# Sixteen Rounds of Mutation on a Flavoprotein Minibinder

The target is a flavoprotein domain-containing protein from a Euryarchaeota archaeon, and the binder is a 79-residue minibinder.

Target sequence: MPEAVVAITGASGAQYGVRLVDELLGAGWQVSLIITSAGAINLDLECGITPHDIGERDGVTLEDNNNLAARSASGSARFDAYVVCPASGTTVGKIAAGISDNLATRSALGGVEGETQAHCSP

Starting binder sequence: MFNRFRITLRPRKNDERARKALEKPIRELEEIDPDDLDEEEIVDKAAKVIREMMERAPELRGRILIFFGSDGRIVIYIN

Folding the sequences together gives this model.
């Protein structure tokens, strides 16, 4: 059963992150969902829902962005895909600089061997 | 012009199998006329294409990192 990490970060378009999660679930994927603090604010403003509303969906495991003990932070837990939707400039900048100080950036960096900062810049 | 699809693939090395596996999904995204879609339809089509990429090319599992920008840009990195 395929498994993805999805991070919803603090750019406009939180509803599109939710829709991506639903599309993956409909395709039989499991989703480890990470929502940054700024992403949760946008989710509320744009969609009127909370991270727990998404976390209740079958196949979703909601992870705390501050929990670096989560399975998605582990280099040995290989997920099939890592997705950031929407991708805020802050999150893109951290990944481009090799900063893995929260679960969203940690999981993205763990999923990509040899990543350089240049390809993560818009 | 208000919305643009921009897809960037970053294969780590010259991987002929990865290129062949992505040929059709990339062509489907490149055929999308951004003037004919609203933002919701663009996200739906992008999500469908990404799902199809994962289904058509299981050898890319664990090697894909995708960024969806709020400006409609999609960057796909293949390790």
């Amino acid at each position: 059963m395929p498994e993805a990490v999805v991070a919803i970060t603090g750019a406009s378009g939180a509803q599109y992150g939710v829709r991506l999660v639903d599309e993956l679930l409909g395709a039989g994927w499991q989703v480890s969902l990470i929502i940054t603090s700024a992403g949760a604010i946008n989710l509320d403003l744009e969609c009127g829902i909370t991270p727990h509303d998404i976390g209740e969906r079958d196949g979703v495991t909601l992870e705390d962005n501050n929990n670096l003990a989560a399975r998605s932070a582990s280099g040995s837990a290989r997920f099939d895909a890592y997705v950031v939707c929407p991708a805020s400039g802050t999150t893109v900048g951290k990944i481009a600089a090799g900063i893995s100080d929260n679960l969203a950036t940690r999981s993205a960096l763990g999923g990509v061997e040899g990543e350089t900062q240049a390809h993560c810049s818009p | 012009m208000f919305n643009r699809f921009r897809i960037t693939l970053r294969p780590r090395k010259n991987d002929e199998r990865a290129r062949k596996a992505l040929e059709k999904p990339i062509r489907e995204l490149e055929e999308i006329d951004p003037d004919d879609l609203d933002e919701e339809e663009i996200v739906d089509k992008a999500a469908k294409v990404i799902r199809e990429m994962m289904e058509r090319a299981p050898e890319l599992r664990g090697r894909i990192l995708i960024f969806f920008g709020s400006d409609g840009r999609i960057v796909i990195y293949i390790n």

Nobody has made or tested any binder described here; the structures and the binding effects are all computed predictions.

## 1. L60H + Y77E

The first design changed two binder residues, L60 at the end of helix 2 and Y77 on strand 3. It scored below the starting design, which stayed the current lead. In the lead, L60 only grazed the target's D80, while Y77 lay against the target's V112. With both mutations in place, the model no longer gave a reliable placement for either residue, so there are no new contacts to read. A likely factor is the swap of an aromatic ring for a charged acid beside a nonpolar valine, but the two mutations were not separated.

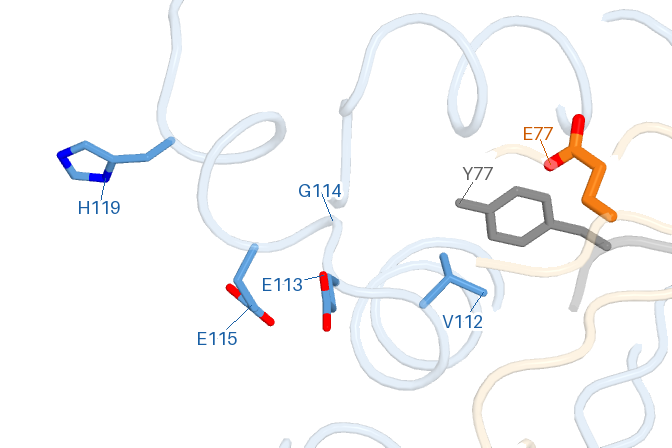
Y77E on the binder, with the old side chain in gray, the new one in orange and target residues including V112 and E113 in blue. Throughout, dashed lines are the polar contacts of just the one model drawn; the text goes by what most predictions agree on, which may be fewer bonds.

## 2. I66S

This design made a single change in the middle of the binder's strand 2, and it is expected to hurt binding. The current lead was kept. I66 had two roles: its backbone hydrogen-bonded with the backbones of the target's Y82 and V84, and its side chain packed against the target's V83. S66 had no dependable modelled position. Serine is small and polar, so it probably gives V83 much less nonpolar surface to rest on.

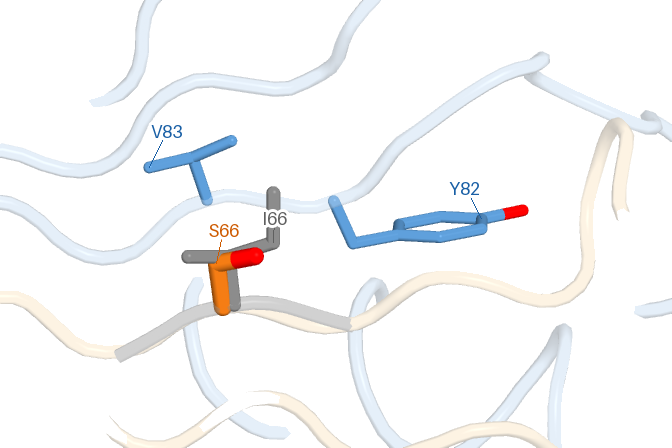
I66S on the binder, near Y82 and V83 of the target.

## 3. G62W + Y77F

Here the binder's G62, in the loop before strand 2, became tryptophan, and Y77 became phenylalanine. Predicted affinity decreased, and neither mutation was carried forward. G62 had paired through its backbone with the target's D80, and Y77 had packed on V112. Neither new residue was placed with confidence. Phenylalanine keeps the aromatic ring of tyrosine and loses only its hydroxyl, while tryptophan adds a great deal of bulk where there was no side chain at all. Even so, the contacts cannot say which change did the harm.

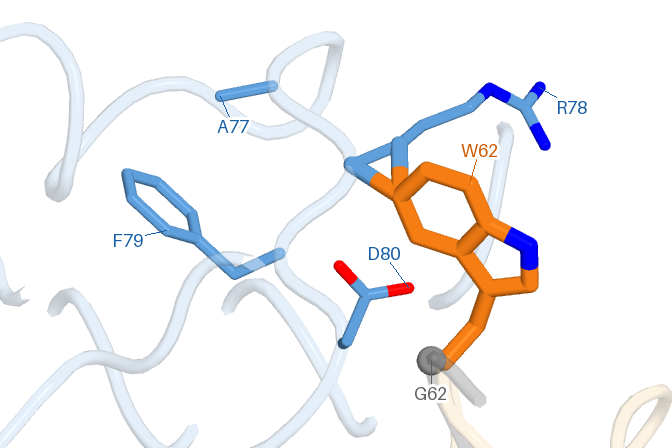
G62W on the binder, near R78, F79 and D80 of the target.

## 4. G69E

G69 sits near the end of the binder's strand 2, and this design gave it a glutamate side chain. It scored above the starting design and became the current lead. The local change was modest: G69 had brushed the target's A87, and E69 lightly touched both A87 and V92. Elsewhere, the binder's M54 gained packing on the target's D80. These light contacts do not really explain the gain, since an acid has no obvious attraction to alanine or valine.

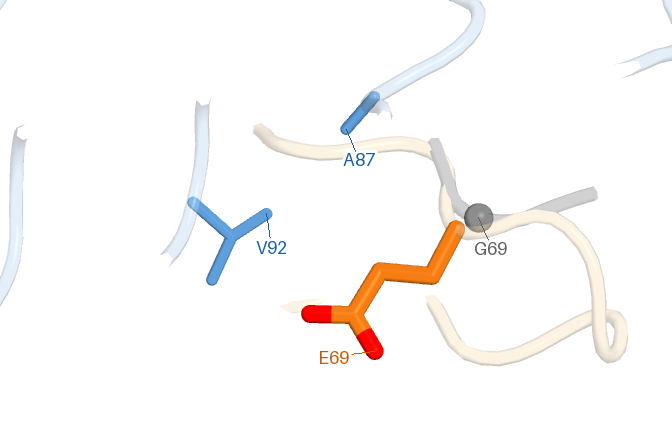
G69E on the binder, near A87 and V92 of the target.

## 5. V43H

On helix 2 of the binder, V43 became histidine. The design scored far above the current lead and replaced it. V43 had packed on the target's Y16, R19 and L20; H43 packed on Q15, Y16 and R19. The surroundings shifted too. The binder's F5 now met Y16, A47 met R19 and K48 met E23, while E39 lost its hydrogen bond and packing with Y16, and I50 lost W29. Histidine is larger than valine and has an aromatic ring, which may suit a patch that includes a tyrosine, and the new set of neighboring contacts may matter as much.

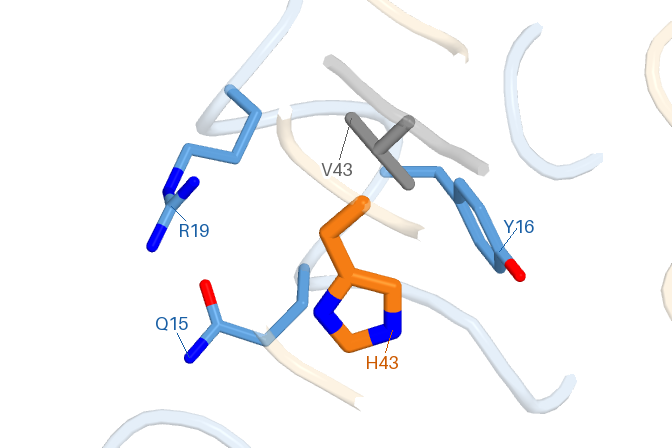
V43H on the binder, with the old binder laid onto the new pose, near Q15, Y16 and R19 of the target.

## 6. R4S + H43M

This design replaced R4, in the binder's N-terminal loop, with serine, and turned the new H43 into methionine. It scored far below the current lead, which was unchanged. R4 had no steady contact with the target, and neither did S4. M43 packed on the target's Y16, R19 and L20, giving up Q15. E39 recovered its hydrogen bond and packing with Y16, but F5 lost Y16, A47 lost R19, and D44 lost its salt bridge with R19. Losing that attraction between opposite charges is a plausible part of the drop, though the pair does not show which mutation caused it.

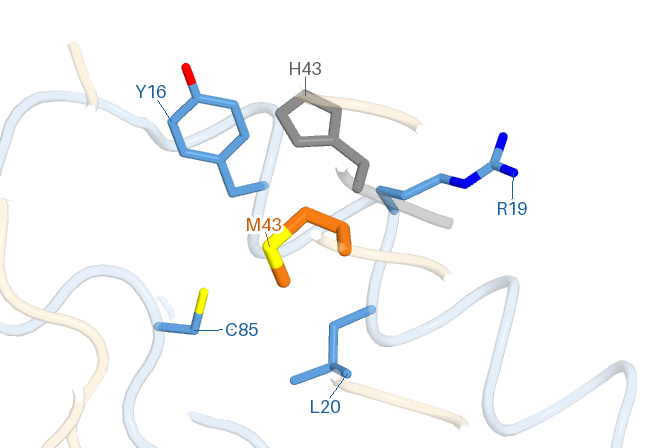
H43M on the binder, with the old binder laid onto the new pose, near Y16, R19 and L20 of the target.

## 7. H43M + P58R

Methionine was tried again at position 43, this time with P58, near the end of helix 2, changed to arginine. Predicted affinity increased, and both mutations entered the current lead. M43 packed on the target's Q15 and Y16 but no longer on R19. P58 had made no steady contact; R58 packed on P2 and D80 and formed a salt bridge with D80. On the other side of the ledger, F5 lost Y16, R61 lost its packing on D80, and G62 lost its backbone pairing there. The new opposite-charge pair with D80 probably helped, but the pair of mutations leaves the credit shared.

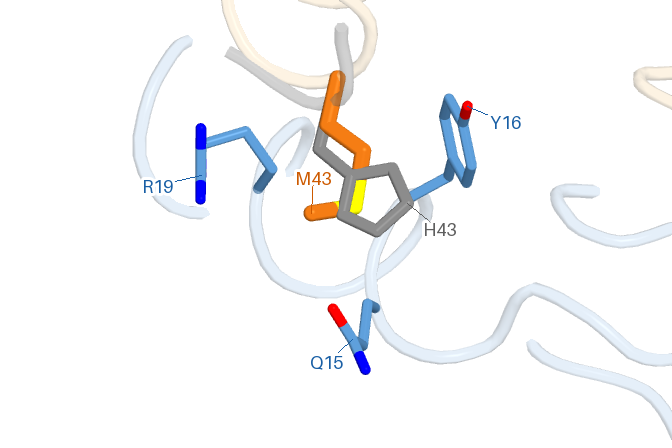
H43M on the binder, near Q15, Y16 and R19 of the target.

## 8. D44Y + I64Q

One change fell on helix 2 and the other on strand 2. The design scored below the current lead, so both were dropped. D44 had formed a salt bridge with the target's R19, despite sitting near the like-charged E23; Y44 merely brushed R19. Q64 kept what I64 had, packing on A81 and pairing through the backbone with Y82. M54 lost its contact with A81. Tyrosine carries no negative charge to hold R19, which may account for part of the loss, although the glutamine cannot be ruled out.

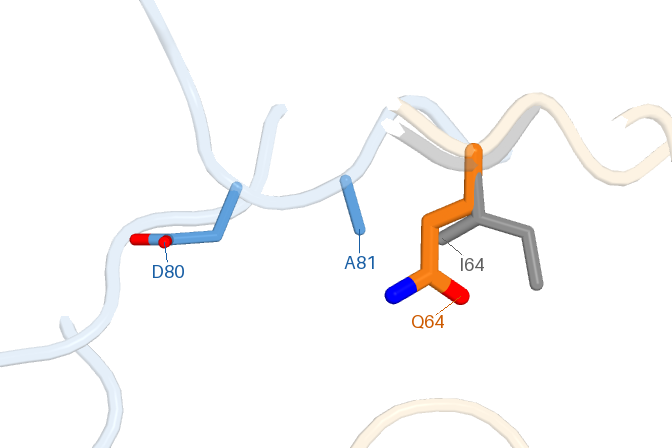
I64Q on the binder, near D80 and A81 of the target.

## 9. S70A

S70 lies in the loop just after strand 2, and this design trimmed it to alanine. The result was about level with the current lead, which stayed as it was. Both S70 and A70 packed on the target's S12. The two side chains are similar in size, which fits the lack of any clear change.

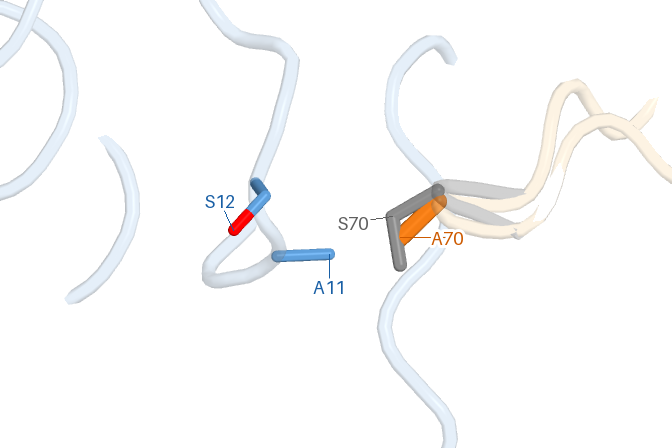
S70A on the binder, near A11 and S12 of the target.

## 10. E69I

This design swapped the glutamate at position 69 for isoleucine. No meaningful difference is predicted, and E69 was retained. E69 had packed on the target's V92, whereas I69 only grazed A87. The binder's R63 gained packing on G114, and S70 lost S12. With small gains and losses on both sides, the contacts give no reason to prefer either residue.

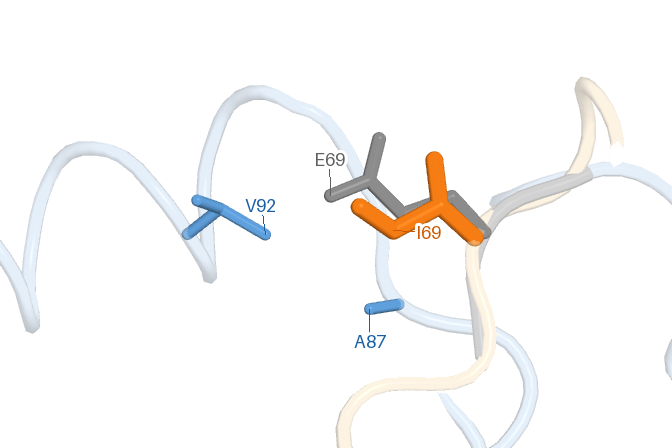
E69I on the binder, near A87 and V92 of the target.

## 11. I64Y

I64, on strand 2, became tyrosine in this single-mutation design. It is expected to hurt binding badly, and the current lead did not change. The backbone pairing with the target's Y82 survived, but the side chain's packing on A81 was lost, as was the contact between the binder's I42 and Y16. Tyrosine is much bulkier than isoleucine and probably fits poorly against a residue as small as alanine.

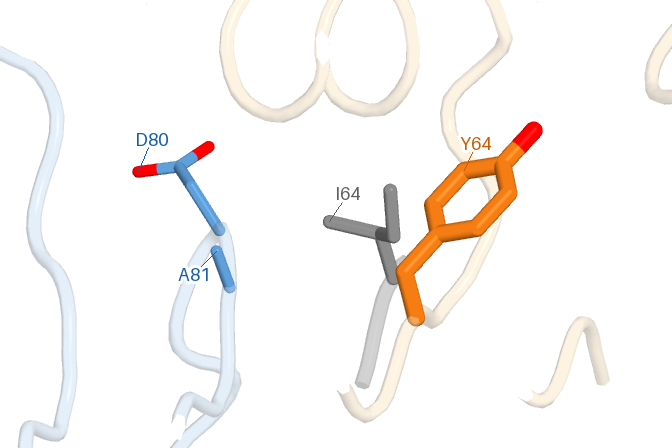
I64Y on the binder, near D80 and A81 of the target.

## 12. F2P + G62R

The changes here were in two binder loops: F2 near the N-terminus became proline, and G62 became arginine. The design scored above the current lead and took its place. F2 had just touched the target's Y16, and P2 had no steady contact. G62 and R62 both only brushed D80. Arginine's positive charge could be welcome near that aspartate, but contacts this faint do not explain the improvement or divide it between the mutations.

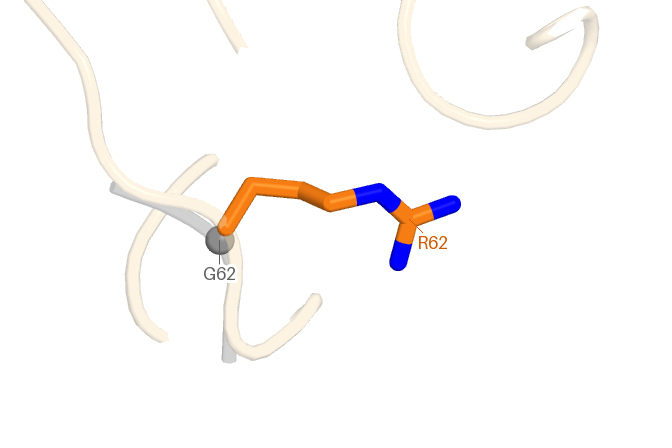
G62R on the binder, with no target residue close enough to be drawn.

## 13. A47W + E69R

A47, on the target-facing side of helix 2, became tryptophan, while E69 became arginine. Predicted affinity decreased sharply, and neither mutation was kept. W47 still packed on the target's R19 and E23 and added L20. R69 brushed A87 and V92 just as E69 had. The losses came next door: M43 let go of Q15, and K48 lost both its packing and its salt bridge with E23. Tryptophan's bulk may have crowded these neighbors, though E69R could also have contributed.

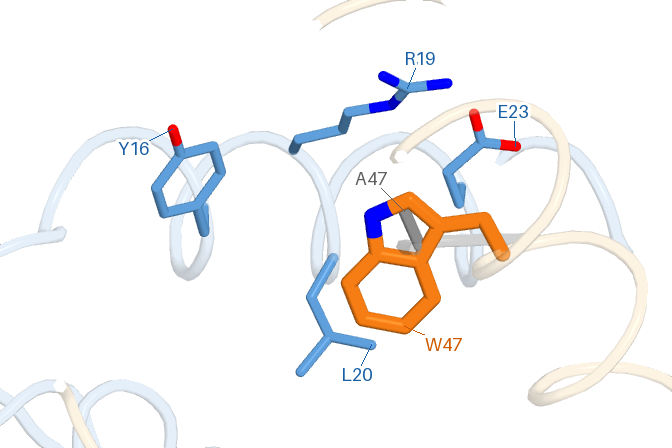
A47W on the binder, near R19, L20 and E23 of the target.

## 14. I50Y + M54I

Two nonpolar residues of helix 2 were changed together, and the design scored far below the current lead, which held its place. Y50 packed on the target's L20, as I50 had. M54 had reached L24, W29, A81 and V83; I54 kept only W29 and A81. K48 also lost its packing on E23. Isoleucine is shorter than methionine and probably cannot cover the same nonpolar patch, but the tyrosine may share the blame.

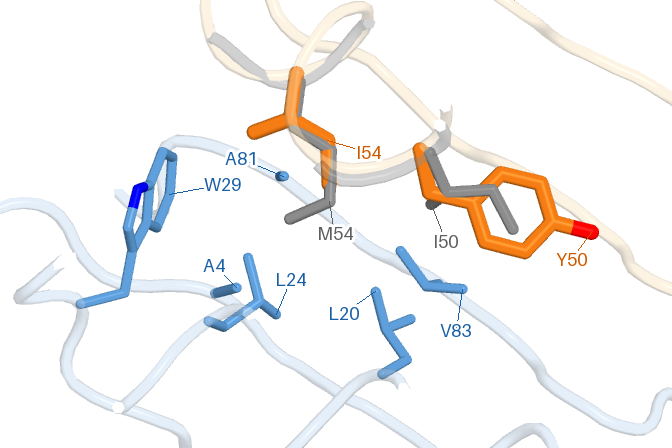
I50Y and M54I on the binder, near L20, L24, W29, A81 and V83 of the target.

## 15. R63F + S70L

This design put phenylalanine at R63, on strand 2, and leucine at S70. It scored below the current lead, so R63 and S70 remained. R63 had packed only on the target's G114, whereas F63 packed on F79, A81, Y82, G111, V112 and E115. L70 stayed on S12. On contacts alone this looks like a gain, so they do not explain the lower score. More touching is not always better.

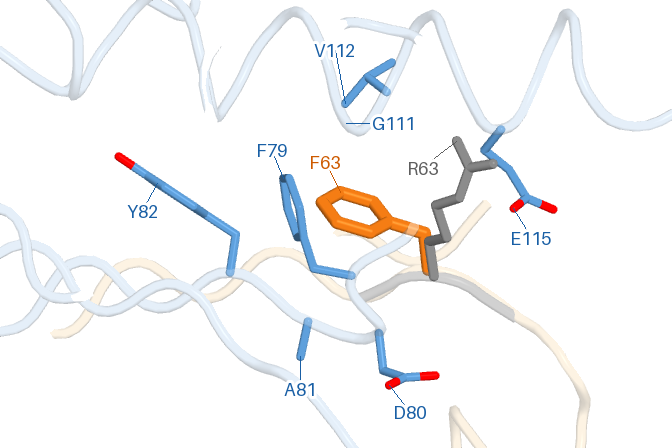
R63F on the binder, near F79, A81, Y82, V112 and E115 of the target.

## 16. F67I + F68A

Two neighboring phenylalanines on strand 2 were made smaller. The design scored above the current lead, and both mutations were adopted. F67 had packed on the target's V84, A87 and I95; I67 kept only I95. A68 kept the backbone pairing with V84 and A87 and the packing on C85, but gave up Y16. In return, E39 packed on Y16, E69 packed on V92, and the side chain of S70 hydrogen-bonded to the backbone of S12. The smaller side chains may have left room for these neighbors, though the two mutations were not tested apart.

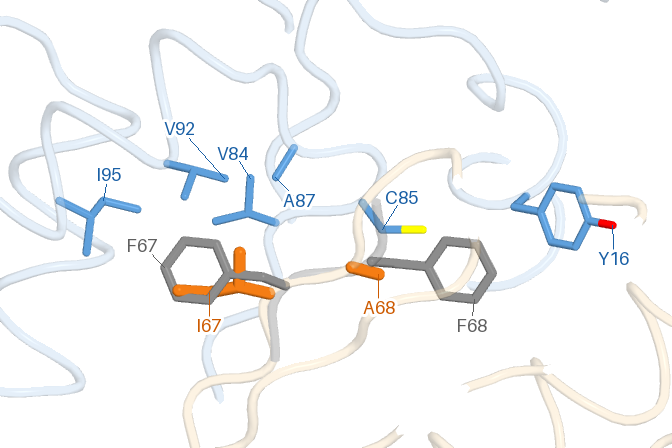
F67I and F68A on the binder, near Y16, V84, C85, A87 and I95 of the target.

## The final design

The last design was also the best overall, and it scored far above the start. It carries F2P, V43M, P58R, G62R, F67I, F68A and G69E.

Final binder sequence: MPNRFRITLRPRKNDERARKALEKPIRELEEIDPDDLDEEEIMDKAAKVIREMMERARELRRRILIIAESDGRIVIYIN

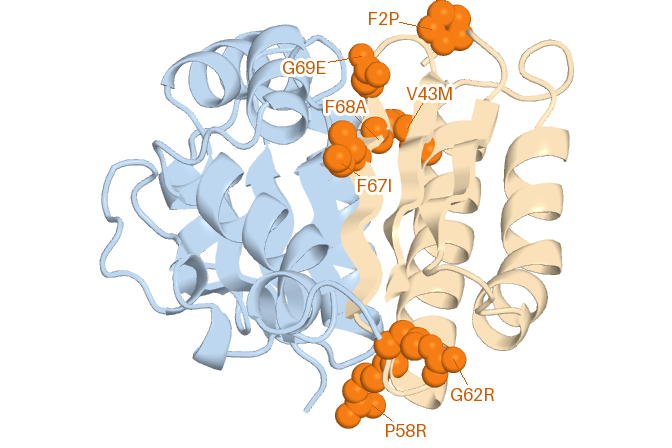
The whole final complex, with the target in pale blue, the binder in pale orange and the side chains that differ from the start as orange spheres.

## What this target wants from a binder

The predictions favor a binder that lays helix 2 and strand 2 across the target. On the helix, acids at E39 and D44 face Y16 and R19, and E40 also forms a salt bridge with R19. K48 and R51 answer E23, and R58 answers D80. Losing D44's charge came with a lower score, though alongside another mutation.

Between those charges, the helix needs nonpolar side chains that fit. Position 43 favored histidine over valine; methionine did well with P58R and poorly with R4S, so its own value is unsettled. M54 spans L24, W29, A81 and V83, and shortening it was part of a losing pair, as was putting tryptophan at A47.

Strand 2 pairs with the target's strand through the backbones of I64, I66 and A68. The clearest lessons are here, because they come from single mutations: keep isoleucine at 66 rather than serine, and at 64 rather than tyrosine. Isoleucine at 67 and alanine at 68 were favored together over two phenylalanines.

The edges are less settled. Glutamate at 69 beat glycine but matched isoleucine, and serine and alanine were equivalent at 70. Y77 packs on V112, and both designs that replaced it scored lower, each with a second change. On balance, the predictions favor matching opposite charges, keeping the strand's nonpolar residues modest in size, and avoiding bulk added only to gain contacts.